# A minibinder at the strand edge of a DUF2147 protein

The target, a DUF2147 domain-containing protein from Hyphomicrobiales, poses a problem of mixed chemistry. Its site combines an accessible strand backbone and a patch of aliphatic side chains with a scatter of acidic and basic groups. A partner must compensate for the water it strips from polar atoms while fitting the nonpolar surface beside them.

Target sequence: MRIAVLTACAALMSTAAVSYAQESADPSGTWLRDDGNARVRIAPCGSNICATNLWIRDTSKGEEAGDRLVMSLKPKSADTLAGTAYDAKRDRTYAITVQVSGKSLLTRGCILGGVLCKDVHWQPAP

Starting binder, 71 residues: MSEVKKIIKFALKYEEARDLLGFYYVFDLSGIKAPNLKKFKKALKKELKKIAKEKGNVNFKELFEFIDKVQ

A model of the two together, with the target as the first chain:
Amino acid sequence: MRIAVLTACAALMSTAAVSYAQESADPSGTWLRDDGNARVRIAPCGSNICATNLWIRDTSKGEEAGDRLVMSLKPKSADTLAGTAYDAKRDRTYAITVQVSGKSLLTRGCILGGVLCKDVHWQPAP
Amino acid sequence: MSEVKKIIKFALKYEEARDLLGFYYVFDLSGIKAPNLKKFKKALKKELKKIAKEKGNVNFKELFEFIDKVQ
């Protein structure tokens, strides 16, 4: 009598609903801030999107290379993402929108429940 | 200089307010928008009072008087 042990190798076909078909803006890249003071990398970081300072020209006001915002963003429209940005260095959360327009970004960060906002333009950096 | 920018510049003299106002969004005062000055004043004072309560020995009296006077 032969006992056949069938080892079922369950290949978990993770049919992750990959969002490849979602036509949303992608803010990933390396960007130069419109005041010339920062080069910033935007890239996925886990389930979030992180903005990391690569270089700061003038650090006298407390911006430093390595400073990081952790953004939780969702599509708002075809060219715009919206959500929050967490600044761990200052323990503050901002409301943020990121609009991707071909070769540029327009970001809006808001505090005080949206009553104070700042718009920033970004260009591609090498 | 706009009234909002005057208030922010004065508030930034207080170290305790700097984390609230954020270096990344407000120290370059260009592009700052607060279309409702009254709502901005109210929201800012509310948060500053919260900071003063949390920190103790923080005196925002001169800052509150300045905020109230700006038109």
């Amino acid at each position: 009598m032969r006992i056949a042990v069938l080892t079922a190798c369950a290949a978990l076909m993770s049919t992750a609903a990959v969002s490849y078909a979602q036509e949303s803006a992608d803010p990933s890249g390396t960007w130069l801030r419109d005041d010339g003071n920062a080069r910033v990398r935007i890239a996925p970081c886990g389930s979030n999107i992180c903005a990391t300072n690569l270089w700061i020209r003038d650090t006298s006001k407390g911006e430093e290379a390595g400073d990081r915002l952790v953004m939780s963003l969702k599509p708002k429209s075809a060219d715009t993402l919206a959500g929050t940005a967490y600044d761990a260095k200052r323990d503050r959360t901002y409301a943020i929108t990121v609009q991707v327009s071909g070769k540029s970004l327009l970001t809006r960060g808001c505090i005080l429940g949206g009553v104070l906002c700042k718009d920033v333009h970004w260009q591609p950096a090498p | 200089m706009s009234e909002v920018k005057k208030i922010i510049k004065f508030a930034l003299k207080y170290e305790e307010a700097r984390d609230l106002l954020g270096f990344y969004y407000v120290f370059d005062l260009s592009g700052i928008k607060a279309p409702n000055l009254k709502k901005f004043k109210k929201a800012l004072k509310k948060e500053l009072k919260k900071i003063a309560k949390e920190k103790g020995n923080v005196n925002f009296k001169e800052l509150f008087e300045f905020i109230d006077k700006v038109q």

All structures and binding changes described here come from computational assessment of predicted interfaces, not from measurement. Each trial makes one swap in the baseline, the best design up to that point.

## 1. F40Y

Phe40, in the binder's third helix, rests against target Leu112 and Leu116. The predicted outcome of F40Y for engagement of the target is a loss, and the baseline stands. Tyr40 touches the same leucines, so the cost may lie in bringing a hydroxyl into nonpolar surroundings.

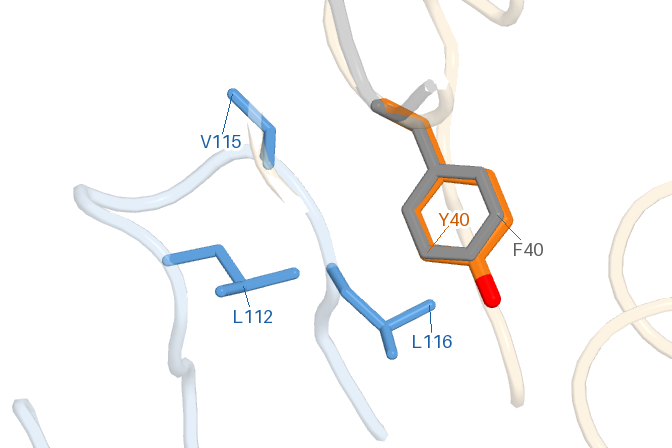
F40Y, with the old side chain in gray, the new one in orange, and target Leu112, Val115 and Leu116 in blue. Each close-up shows one of several predicted models, with close polar atoms joined by dashes; the text counts only contacts that most of the models share.

## 2. Y25F

Tyr25, in the binder's second helix, contacts target Lys118. Introduced into the binder, Y25F gives a computed affinity that is roughly conserved, and the swap is not kept. Phe25 reaches target Ile111, Leu116 and Cys117 as well as Lys118. The hydroxyl seems dispensable, yet the wider contact brings no clear benefit.

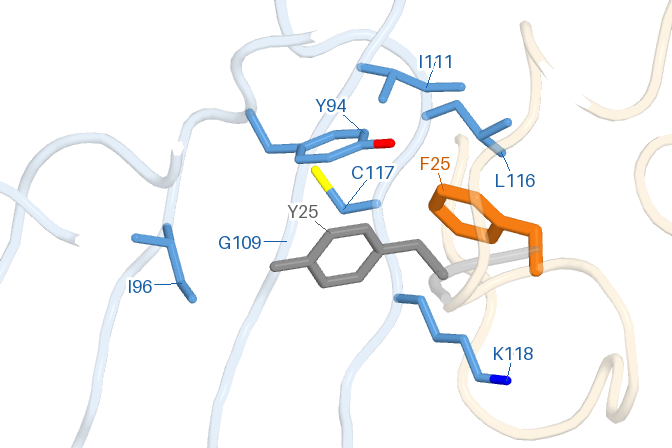
Y25F among target residues including Ile111, Leu116, Cys117 and Lys118.

## 3. D19P

Binder Asp19, also in the second helix, lies against target Arg90. D19P is best called neutral for predicted binding, leaving the baseline unchanged. Pro19 still meets Arg90, which suggests that this contact owes little to the negative charge.

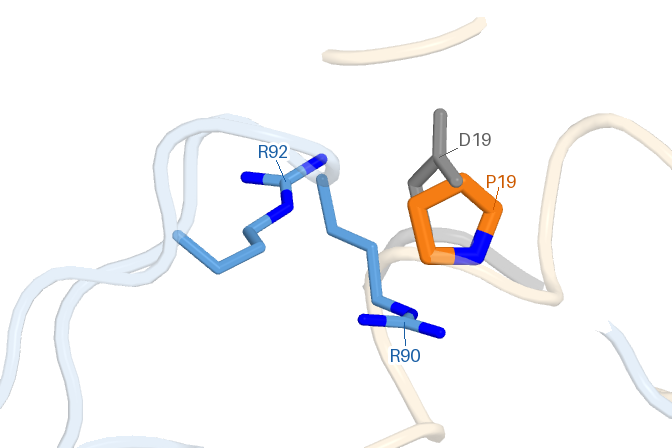
D19P beside target Arg90 and Arg92.

## 4. D28V

Asp28, in a binder loop, makes a backbone hydrogen bond with target Lys118 but sits near the like charge of target Asp35. With D28V in place, the binder is predicted to underperform the baseline, so Asp28 stays. Val28 only grazes those residues. Losing the hydrogen bond probably outweighs any relief from repulsion, despite new packing elsewhere on target Val115.

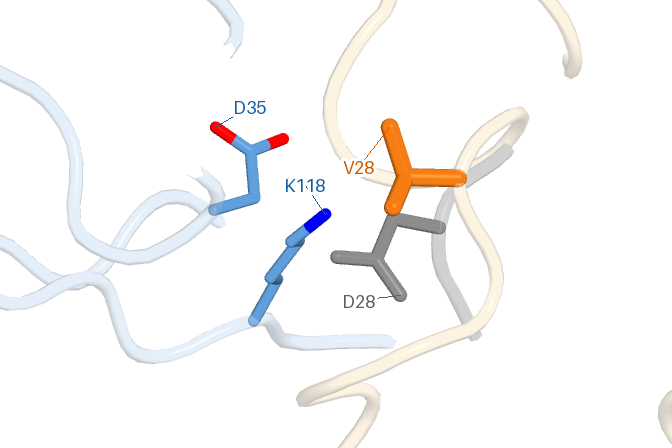
D28V with target Asp35 and Lys118.

## 5. L44K

Leu44, in the binder's third helix, leans on target Leu112. With L44K, affinity is expected to fall sharply, and the swap is dropped. No reliable bound arrangement emerges, so new contacts cannot be assigned. A charge is plausibly hard to accommodate at this hydrophobic position.

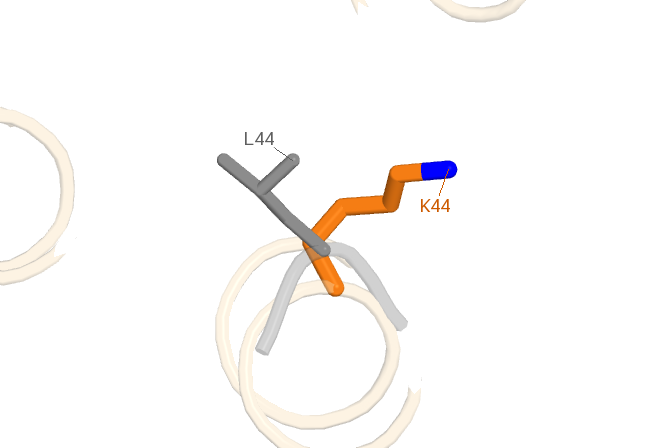
L44K, with the old binder laid onto the new pose and no target residue near enough to draw.

## 6. I8F

Ile8, in the binder's first helix, touches target Leu116. With I8F, the design ranks below the baseline in modelled binding and is set aside. Phe8 keeps that contact, but the backbone hydrogen bond between binder Gly31 and target Asp119 disappears. The bulkier ring may disturb the fit some distance away.

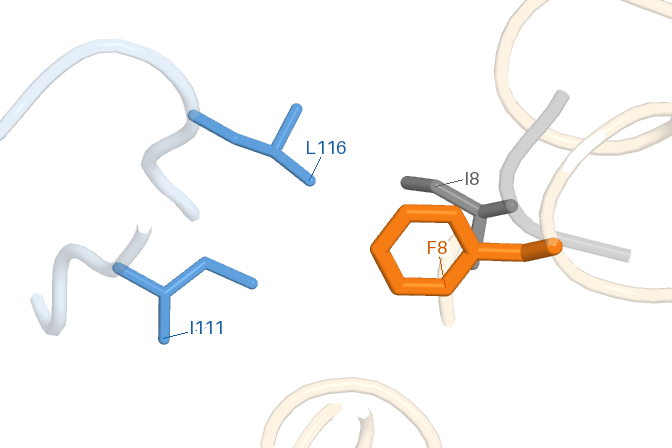
I8F near target Ile111 and Leu116.

## 7. L44E

This swap puts a carboxylate where binder Leu44 meets target Leu112. The computed outcome of L44E is a large loss of engagement, and leucine remains. As with lysine, the binder cannot be placed with confidence. Since either charge is harmful, the likely cause is lost hydrophobic character.

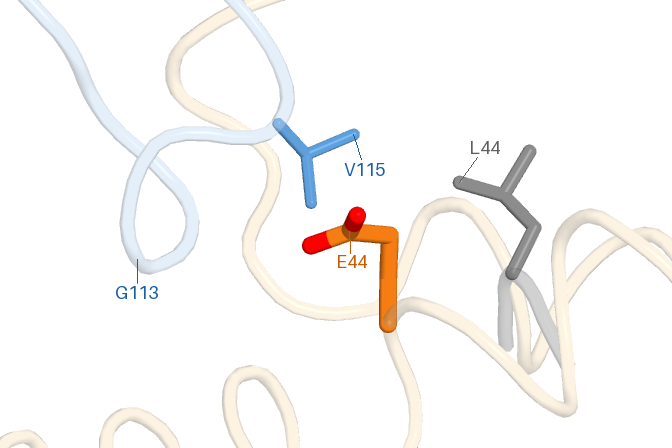
L44E with target Gly113 and Val115, the old binder overlaid on the new pose.

## 8. F27Q

Phe27, in the loop after the binder's second helix, lies against target Lys61. F27Q gives an improved predicted affinity and enters the baseline. Gln27 has no persistent target contact, but binder Lys33 now touches target Asp119, while binder Pro35 and Ala43 reach target Val115. Removing the ring may let the rest of the binder settle more closely.

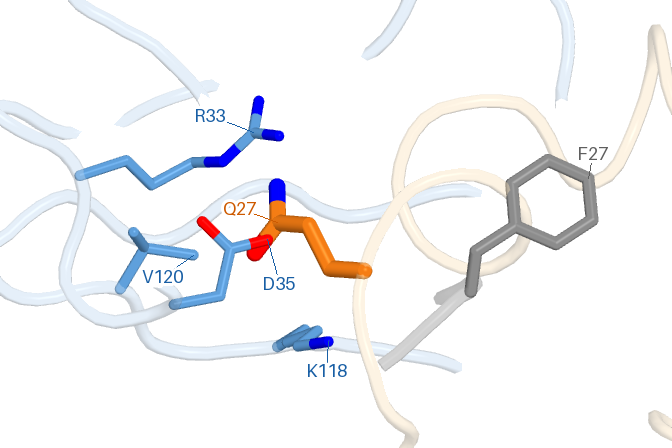
F27Q with target Arg33, Asp35, Lys118 and Val120, the old binder overlaid on the new pose.

## 9. L44K

Lysine again replaces binder Leu44, the neighbor of target Leu112, now with Gln27 present in the binder. L44K counts as a heavy loser for predicted binding and is discarded. The bound arrangement is once more uncertain, suggesting that the altered loop does not offset a charge here.

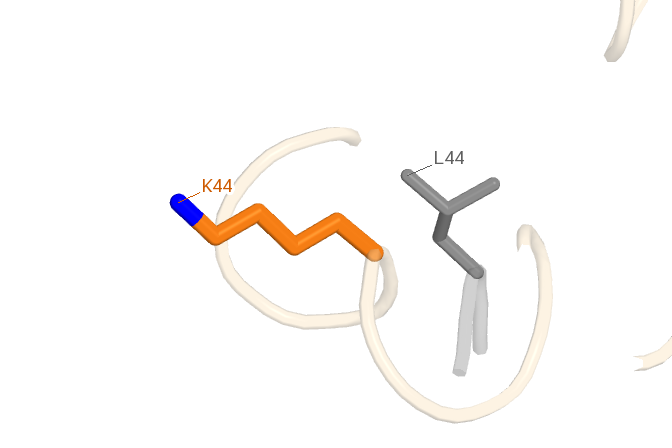
L44K, with the old binder superposed on the new pose and no target residue within drawing range.

## 10. I32N

Ile32, in the binder's strand, sits against target Lys118. With I32N in place, the modelled binder underperforms the baseline, which is retained. Asn32 keeps that contact and hydrogen-bonds to the backbone of target Asp119. However, the binder shifts, and its Asp28 and Gly31 lose their backbone hydrogen bonds to the target. The new bond apparently comes at the expense of the existing alignment.

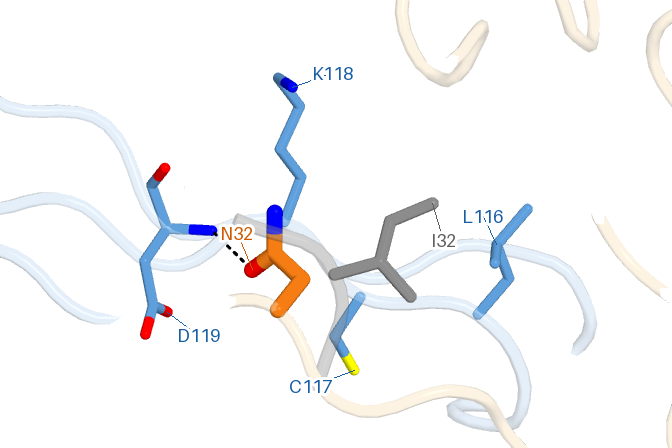
I32N alongside target Leu116, Cys117, Lys118 and Asp119.

## 11. F23L

Phe23, in the binder's second helix, covers target Tyr94 and Gly109. With F23L, the design ranks alongside the baseline in predicted binding and is not adopted. Leu23 touches target Leu69 and Tyr94 and makes a backbone hydrogen bond with the latter. Packing elsewhere on target Arg90, Leu112 and Val115 thins, so gains and losses may cancel.

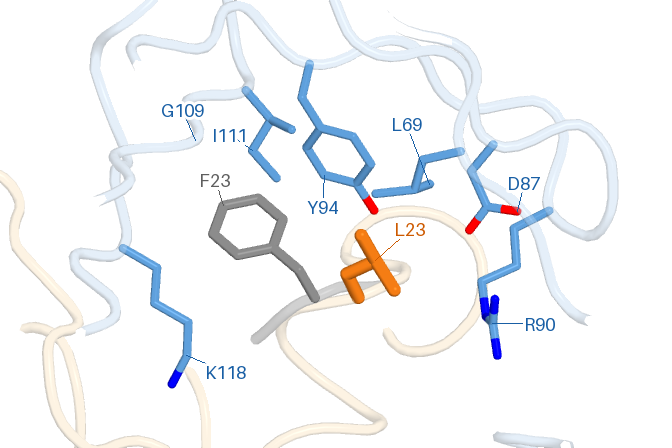
F23L among target residues including Leu69, Tyr94 and Gly109.

## 12. L44Q

Here a neutral amide replaces binder Leu44 next to target Leu112. With L44Q, affinity is expected to decrease, and the baseline holds. Gln44 scarcely reaches Leu112, and binder Pro35 and Ala43 leave target Val115. The penalty is milder than with lysine or glutamate, consistent with a position that tolerates polarity poorly and charge still less.

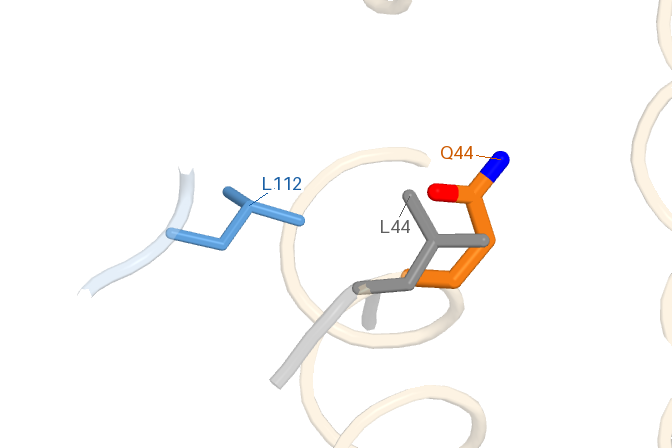
L44Q next to target Leu112.

## 13. V26R

Val26, at the end of the binder's second helix, only brushes target Lys61. The predicted outcome of V26R is improved engagement, and the swap is carried forward. Arg26 extends to lie against target Glu63. Its length and positive charge probably suit this acidic neighbor, although no salt bridge is evident.

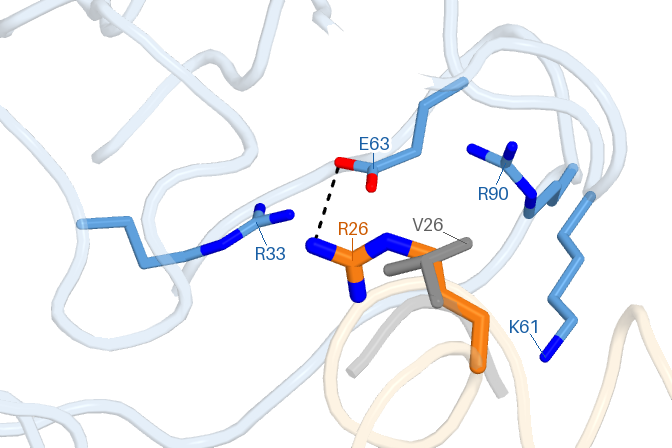
V26R with target Arg33, Lys61, Glu63 and Arg90.

## 14. R26Q

Binder Arg26, resting on target Glu63, gives way to a shorter, uncharged side chain. R26Q yields a computed affinity that is severely compromised, so arginine stays. No dependable pose is found. Lost reach and charge may contribute, but there are no contacts to explain the size of the drop.

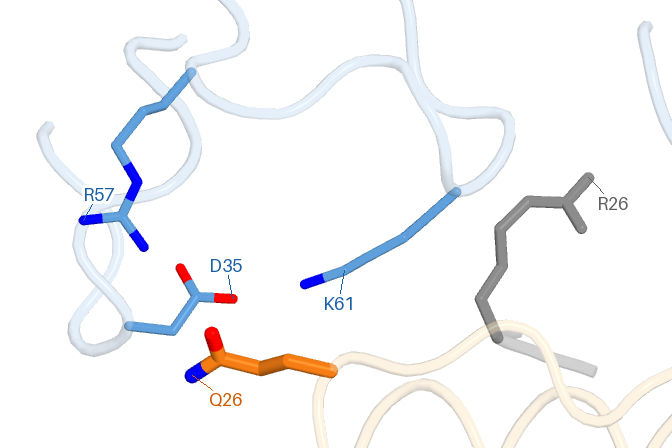
R26Q with target Asp35, Arg57 and Lys61, the old binder overlaid on the new pose.

## 15. P35K

Pro35, in the loop after the binder's strand, touches target Val115. P35K can be called a winner for predicted binding, and it joins the baseline. Lys35 keeps the contact and adds a backbone-to-backbone hydrogen bond with Val115. Binder Ser30 also gains a hydrogen bond to target Lys118, while binder Lys33 loses both a salt bridge with target Asp119 and a like-charge approach to target Arg108. Proline lacks an amide hydrogen and restricts the chain, so its removal may matter more than lysine's charge.

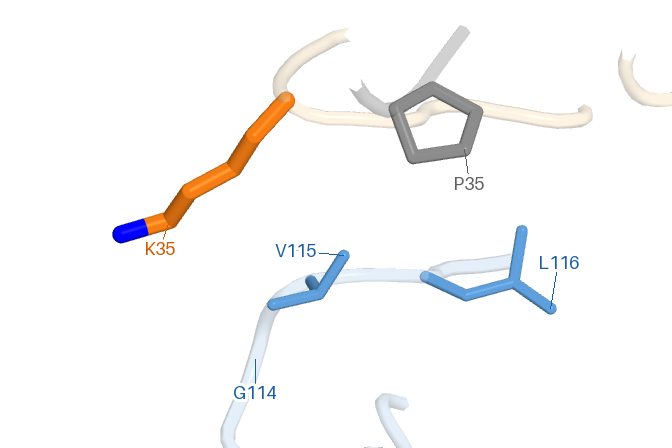
P35K beside target Gly114, Val115 and Leu116.

## 16. R26M

Binder Arg26 now contacts target Glu63 and the like-charged Arg90. With R26M in place, the binder is predicted to underperform the baseline, and the swap is rejected. Met26 touches Glu63 but not Arg90, and binder Tyr24 loses its hydrogen bond to the backbone of target Cys117. A new salt bridge between binder Glu47 and target Arg92 does not make up the difference. Length without charge seems insufficient.

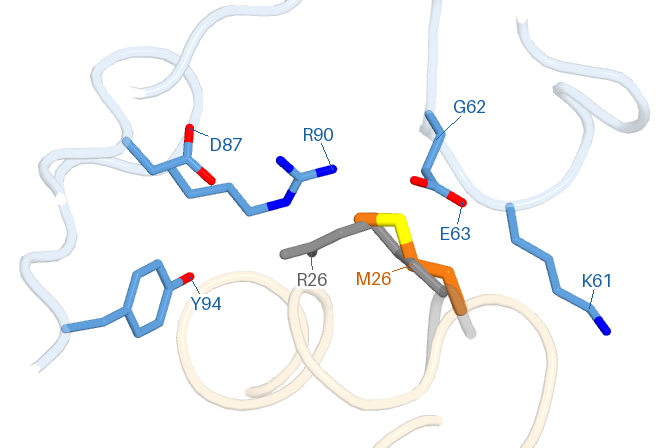
R26M among target residues including Lys61, Glu63 and Arg90.

## What this target asks of a binder

The best design carries V26R/F27Q/P35K and ranks far above the start in predicted binding, with a confidently modelled interface.

Final sequence: MSEVKKIIKFALKYEEARDLLGFYYRQDLSGIKAKNLKKFKKALKKELKKIAKEKGNVNFKELFEFIDKVQ

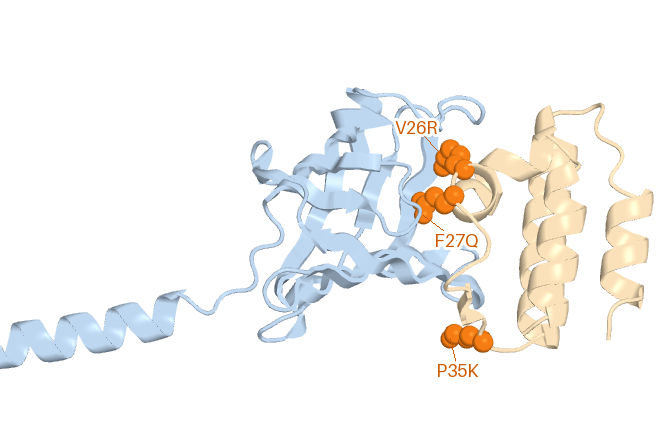
The final complex, with the target in pale blue, the binder in pale orange and the side chains changed by V26R/F27Q/P35K as orange spheres.

The predictions favor a binder that hydrogen-bonds along the target strand from Val115 to Asp119, using binder positions 28, 30, 31, 33 and 35. In this stretch they prefer aspartate to valine at 28, isoleucine to asparagine at 32, and lysine to proline at 35. Around target Leu112 and Leu116, they favor the binder's nonpolar Ile8, Phe40 and Leu44. Leu44 is not a direct contact in the final model and may also support the binder's fold.

Binder position 26 does best with arginine facing target Glu63, and position 27 with glutamine in place of phenylalanine. Positions 19, 23 and 25 tolerate the swaps tried. The changes to avoid in the binder are polarity and especially charge at 44, a hydroxyl at 40, extra bulk at 8, loss of arginine at 26, and new contacts that cost backbone hydrogen bonds along the strand.